Q: A tryptophan stands out at the end of one strand in this site, which lies on the single-stranded DNA-binding protein of Bdellovibrionales bacterium GWA2_49_15.

The target sequence is: MQSKVNHILVHGHLGQNPDLRYTKKQEPVCVFSVAENIASEDGPVWHKIVVWGRQAEHCSVMLKKGSPVFVRGQKVIRSYVDKEGQQKGVEEIQAQLVGISIAS

The starting minibinder, 77 residues long, is: ESFEEVLEKLFEKMEKEIRERGYGGKDEELIKALRKEFFFLGPMDDEEGQENFLELTEEEIDKIVEAFVEEFLKKNQ

How do they fit together?

A: Every structure and binding effect here is a model's prediction, not an experimental finding. The binder's short strand pairs with the target's strand, making backbone hydrogen bonds from F39 and L41 to target I100 and V98. Its third helix lies across target L9, H11 and F70, and its E60 forms a salt bridge with target R72. Each mutant is compared with the baseline, the best binder so far.

Q: Do P43G and I61L improve the binder's affinity?

A: No, predicted affinity is about steady, so the baseline stays. The proline only grazes target Q55 and Q96, and glycine loses that touch. Neither residue at 61 holds a contact. The pose shifts, trading some contacts for others with no clear net gain.

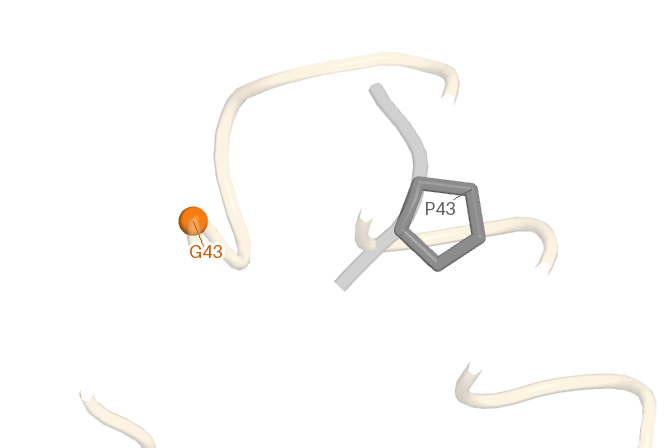
P43G, with no target residue near enough to draw; close-ups show old side chains in gray, new ones in orange and target residues in blue. Each close-up shows one of several predicted models, with close polar atoms joined by dashes; the discussion ignores those that don't recur across predictions.

Q: What happens when the binder carries K36Q and I64R?

A: Predicted binding deteriorates sharply, and no reliable pose emerges. K36 only brushes target I102, but I64 rests on target L9 and F70. A charged arginine on that greasy patch is the likelier culprit.

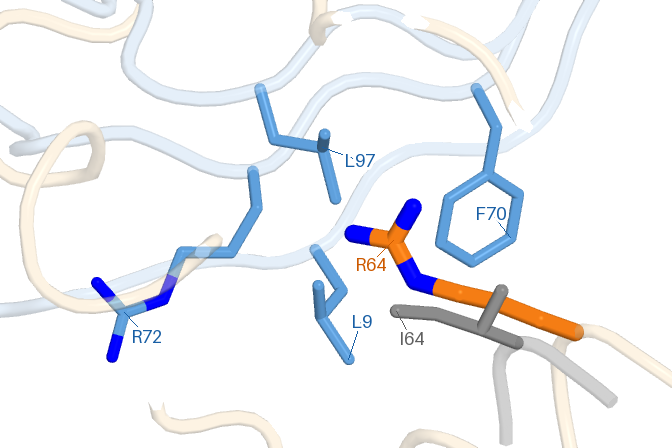
I64R with target L9, F70, R72 and L97.

Q: If F39R, N52V, F53M and F68Q were the only differences, would binding remain the same?

A: No, it is predicted to increase, and this mutant becomes the baseline. R39 keeps the phenylalanine's backbone bond and its packing on target M62 and I102, presumably using its long hydrocarbon stem. V52 reaches target Q96, which the asparagine did not, and binder M44 gains contact there too. M53 has no steady contact, and Q68 gives up most of the old packing on target F70 and G99. No single mutation can claim the gain.

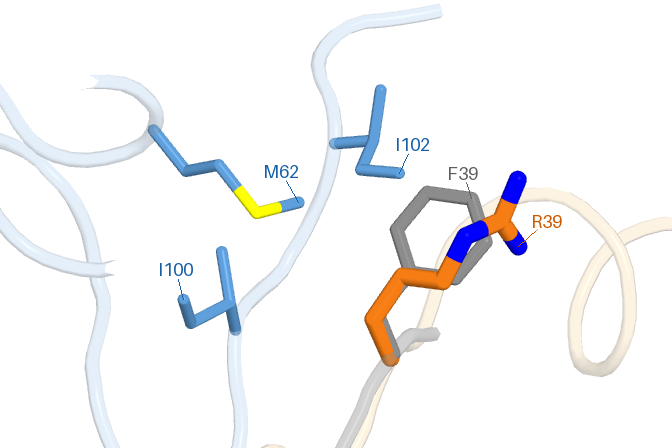
F39R with target M62, I100 and I102.

Q: Would L41F and L56Y make the binder better?

A: Probably not; it looks far worse, with no trustworthy pose predicted. L41 nestles among target H58, C59, M62 and I100, while L56 leans on target R72. Aromatic rings may be too bulky for one or both places.

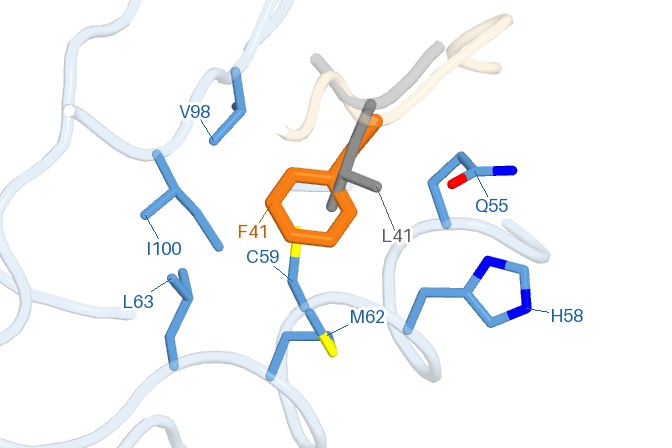
L41F with target H58, C59, M62, V98 and I100.

Q: How do P43Y and E47F affect binding strength?

A: Predicted strength decreases. Y43 reaches target R54 and F47 finds target Q96, but the glutamate's salt bridge to target R78 and its packing on the tryptophan, target W52, are gone. Binder M44 also loses target Q96. The new rings apparently cannot repay those losses.

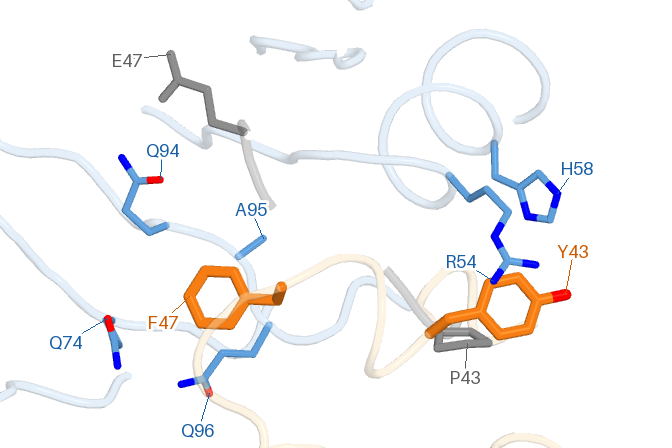
E47F and P43Y with target R54, H58 and Q96.

Q: Does binding get worse or better with R39F, M44L, V52N and Q68F?

A: Worse, the prediction says. M44 fits among target V51, Q55 and A95 through V98, whereas branched leucine reaches only target R54 and Q55. The other mutations restore starting residues: F39 keeps the same contacts, N52 loses target Q96, and F68 regains target F70 and G99. Losing methionine's reach is a plausible cause, though it is not isolated.

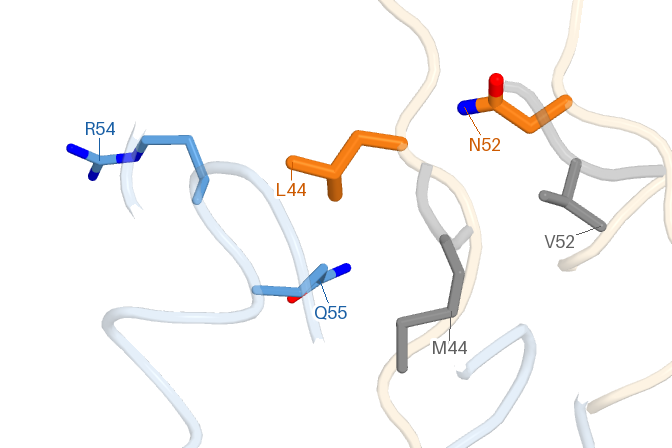
M44L and V52N with target R54 and Q55.

Q: Do F38R and L41K improve affinity?

A: No, predicted affinity drops steeply, and the binder has no dependable pose. F38 lies against target S101, and L41 occupies the largely nonpolar hollow by target M62 and I100. Burying lysine's charge there is probably costly.

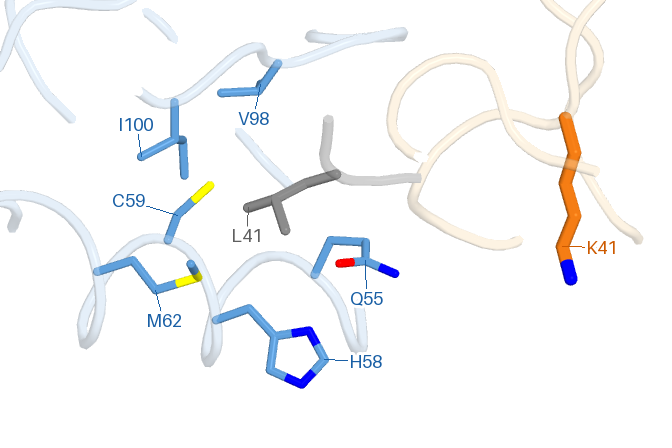
L41K with target H58, C59, M62 and I100.

Q: What happens to binding with F38N, L54F, E60L and K63M?

A: It is expected to deteriorate greatly, leaving the pose uncertain. In the baseline, F38 touches target S101, L54 target Q96 and L97, and K63 target L9. Leucine at 60 cannot form the salt bridge to target R72, but any of these mutations could contribute.

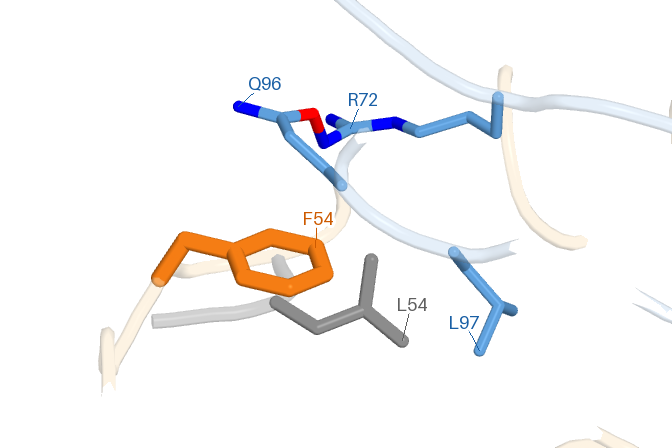
L54F with target R72, Q96 and L97.

Q: Would binding remain the same with E37Y and A67T?

A: No, it is predicted to decrease. Y37 keeps the backbone bond to target I102 but packs on target A103 instead of S104. T67 loses alanine's faint touch on target H11. Nearby, binder R39 and L41 lose target M62 and H58 respectively, so the strand may sit less well despite some new contacts.

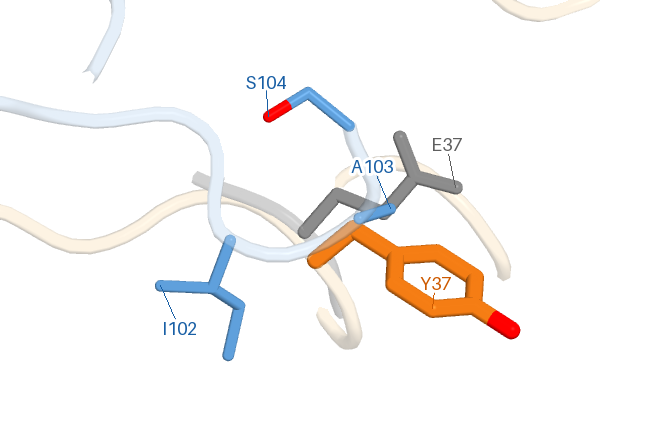
E37Y with target I102, A103 and S104.

Q: Would L10E and M44S make the binder better?

A: Probably not; the prediction is far worse and gives no convincing pose. Serine is too short to fill methionine's place between target V51 and V98. L10 hardly meets target L97, but a charge there might disturb the binder's own fold.

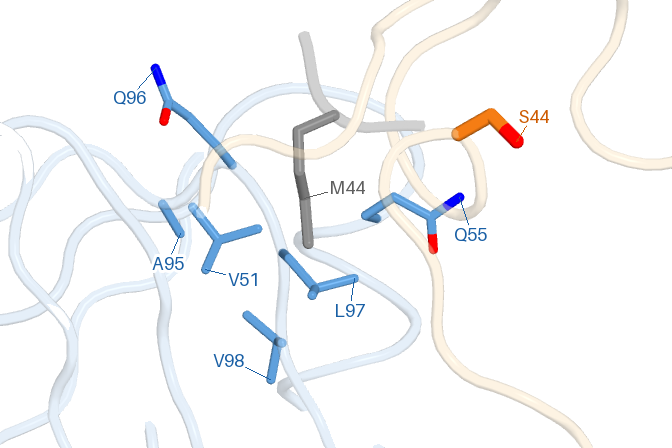
M44S with target V51, Q55 and A95 through V98.

Q: What is the impact of A67P and K75E?

A: Predicted binding strength is essentially unaffected, and the baseline stays. P67 loses a marginal contact with target H11, E75 loses lysine's hydrogen bond to target S101, and binder L54 picks up target R72. Proline usually strains a helix, and the contacts don't explain why it is tolerated.

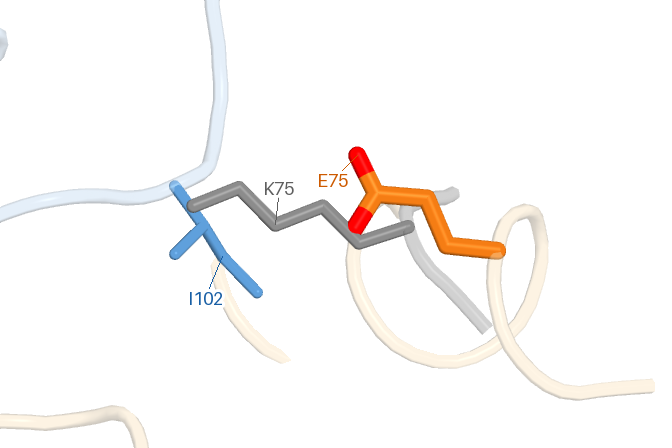
K75E with target I102.

Q: Is binding worse or better with F38S and K75R?

A: Much better in the prediction, and this becomes the baseline. S38 gives up the ring's packing on target S101 and only skims target I100. R75 bonds to the backbone of target I102, where lysine bonded to S101. Binder E37 gains a hydrogen bond to target S104, while binder A67 and Q68 settle onto target F70 and G99. Removing the ring may let the helix and its long arginine move in, but the two effects cannot be separated.

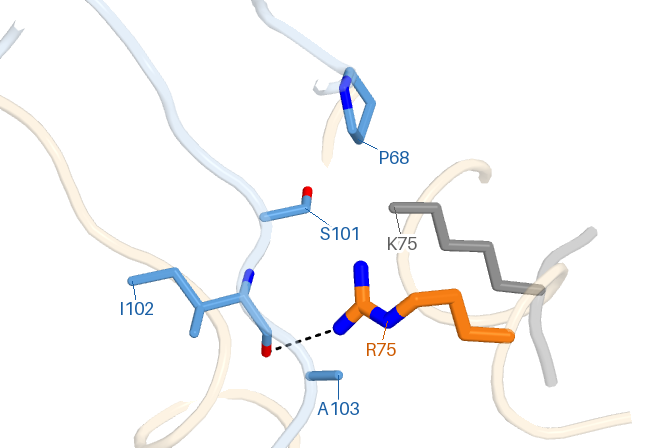
K75R with target P68, S101, I102 and A103.

Q: Do E37L, D46E, L54Y and Q68E improve affinity?

A: No, computed affinity falls a long way, with no settled pose. Leucine cannot make E37's side-chain bond to target S104. Tyrosine adds bulk by target Q96 and L97, and E68 brings a charge toward target G99. D46 scarcely touches target W52, so it seems the least likely cause.

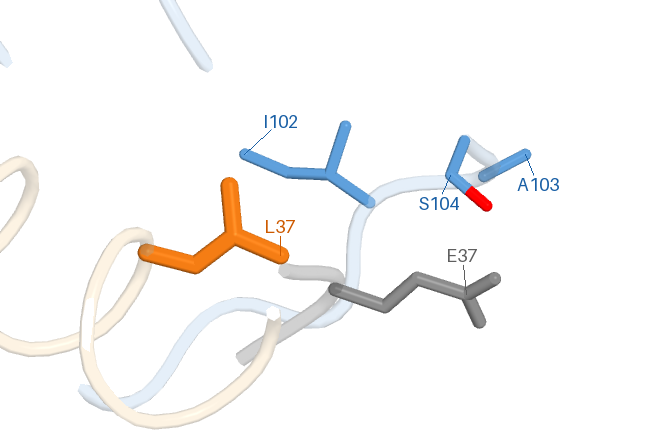
E37L with target I102, A103 and S104.

Q: What happens when the binder carries E47T, V52I, E71R and R75V?

A: Predicted binding deteriorates badly, and the pose is unresolved. Threonine cannot keep the salt bridge to target R78, nor valine the bond to target I102. E71R reverses the charge of a residue bonded to target H11, while V52I is a mild enlargement by target Q96. The combined polar losses probably matter most.

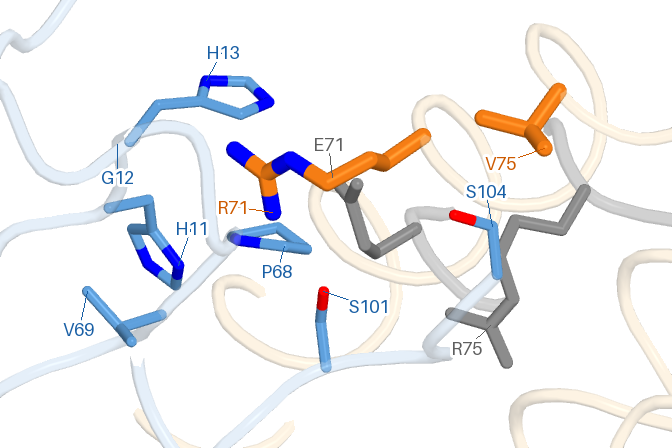
E71R and R75V with target H11, H13, P68 and S101.

Q: Would binding remain the same with M44D, V52E, Q68F and E71D?

A: No, a large decrease is predicted. D44 bonds to target Q55 and touches target R54 but abandons the rest of methionine's pocket. E52 loses target Q96. D71 keeps the bond to target H11 but no longer reaches target P68. F68 adds packing on target F70 and I100, apparently too little to make up for nonpolar contacts lost in the loop.

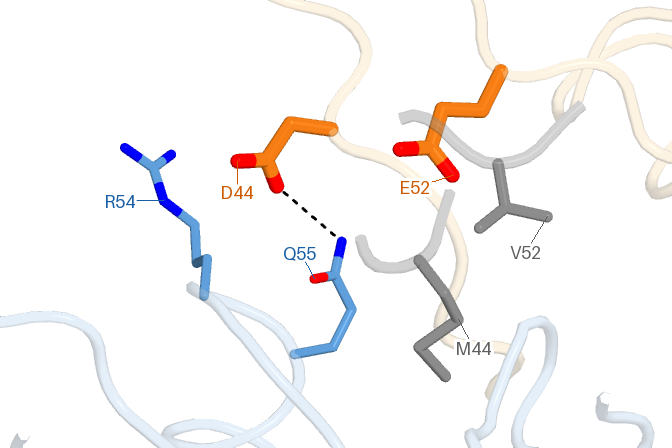
M44D and V52E with target R54 and Q55.

Q: Would G49T and N76Y make the binder better?

A: Probably not; it is modelled as far worse. Neither original residue holds a target contact, nor does Y76. T49 now presses on target L97 and the pose shifts, breaking binder E37's bonds to target I102 and S104. The loop may need glycine's smallness or flexibility.

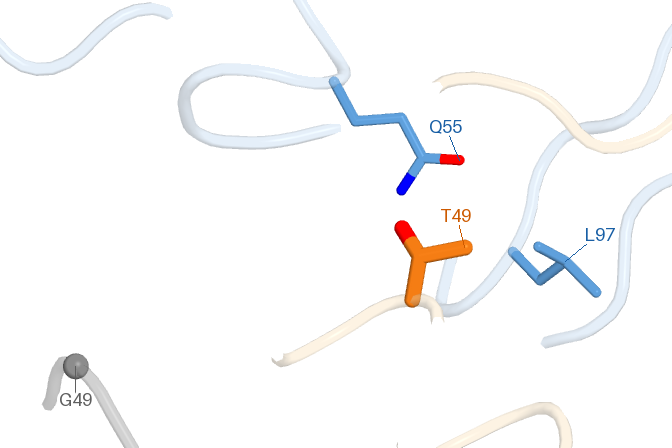
G49T with target Q55 and L97.

Q: How do S38M and V52E affect binding strength?

A: Predicted strength decreases greatly. M38 packs on target S101 as the original phenylalanine did, and E52 again fails to hold target Q96. Binder E37 loses target S104, and binder R39 loses target M62. This fits a preference for a small residue at 38, though V52E may share the blame.

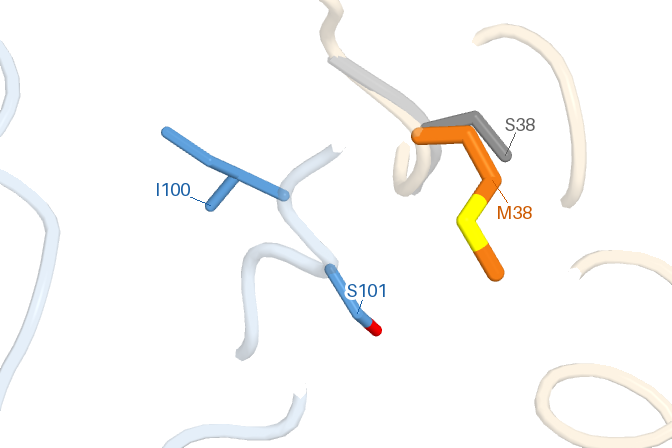
S38M with target I100 and S101.

Q: Does binding get worse or better with D45E, E55S, L56A and E60R?

A: Far worse, by prediction, with no credible pose. D45 rests on target W52 and G53. The others all meet target R72: E55 through its backbone, L56 by packing and E60 by a salt bridge. Trimming the leucine and setting arginine against arginine probably undoes that cluster.

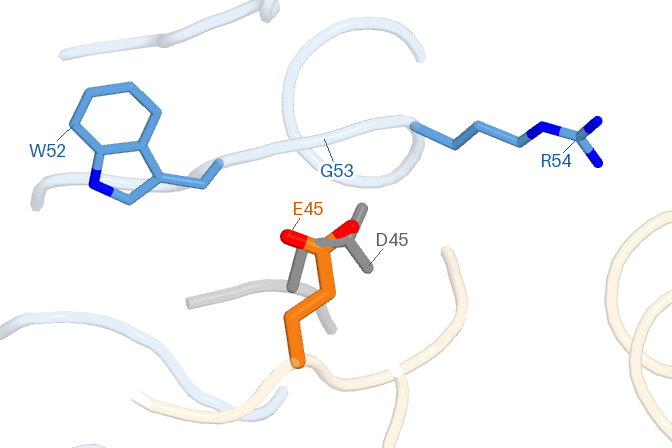
D45E with target W52, G53 and R54.

Q: Do L10Q, M44N, E55D and E60Q improve affinity?

A: No, predicted affinity drops heavily, and the binder finds no firm placement. Asparagine is short and polar for methionine's pocket, and glutamine at 60 lacks the charge to pair with target R72. L10's slight touch on target L97 and E55's backbone bond to target R72 are also at stake, so the cause is not isolated.

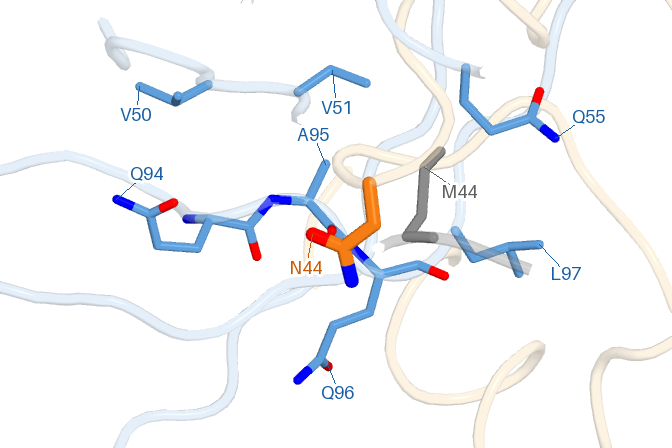
M44N with target V51, Q55, A95, Q96 and L97.

Q: Which design comes out best overall?

A: The one carrying F39R, N52V, F53M and F68Q, followed by F38S and K75R. It is predicted to bind far better than the start, with a confidently modelled interface.

Its sequence is: ESFEEVLEKLFEKMEKEIRERGYGGKDEELIKALRKESRFLGPMDDEEGQEVMLELTEEEIDKIVEAQVEEFLKRNQ

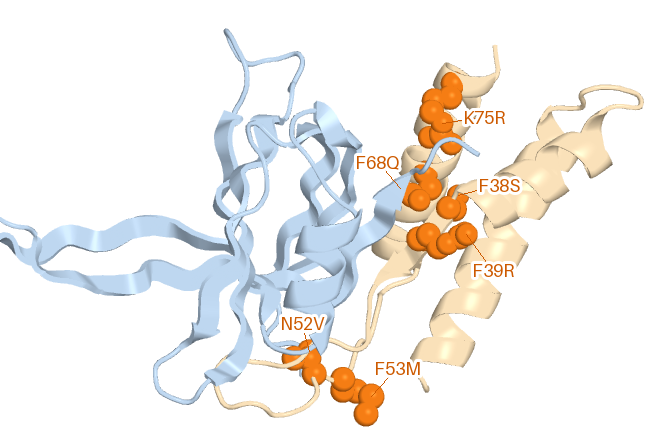
The final complex, with the target in pale blue, the binder in pale orange and side chains that differ from the start as orange spheres.

Q: What does this target want from a binder?

A: The predictions favor backbone pairing along target V98, I100 and I102, flanked by well-fitted nonpolar side chains. In the binder, these are leucine at 41 by target M62 and I100, methionine at 44 between target V51 and V98, and isoleucine at 64 on target F70. F40 and L54 cover target L97, and V52 meets target Q96. Position 39 accepts arginine or phenylalanine.

Around that core, they favor acidic residues at binder 47 and 60 to meet target R78 and R72, and glutamates at 37 and 71 for target S104 and H11. Serine at 38 together with arginine at 75 suits the end of the target's strand.

They disfavor mutants that put charge at binder 41 or 64, enlarge 41, 49 or 54, replace M44, or remove either salt bridge. Since every mutant combines mutations, these single-position preferences remain inferences.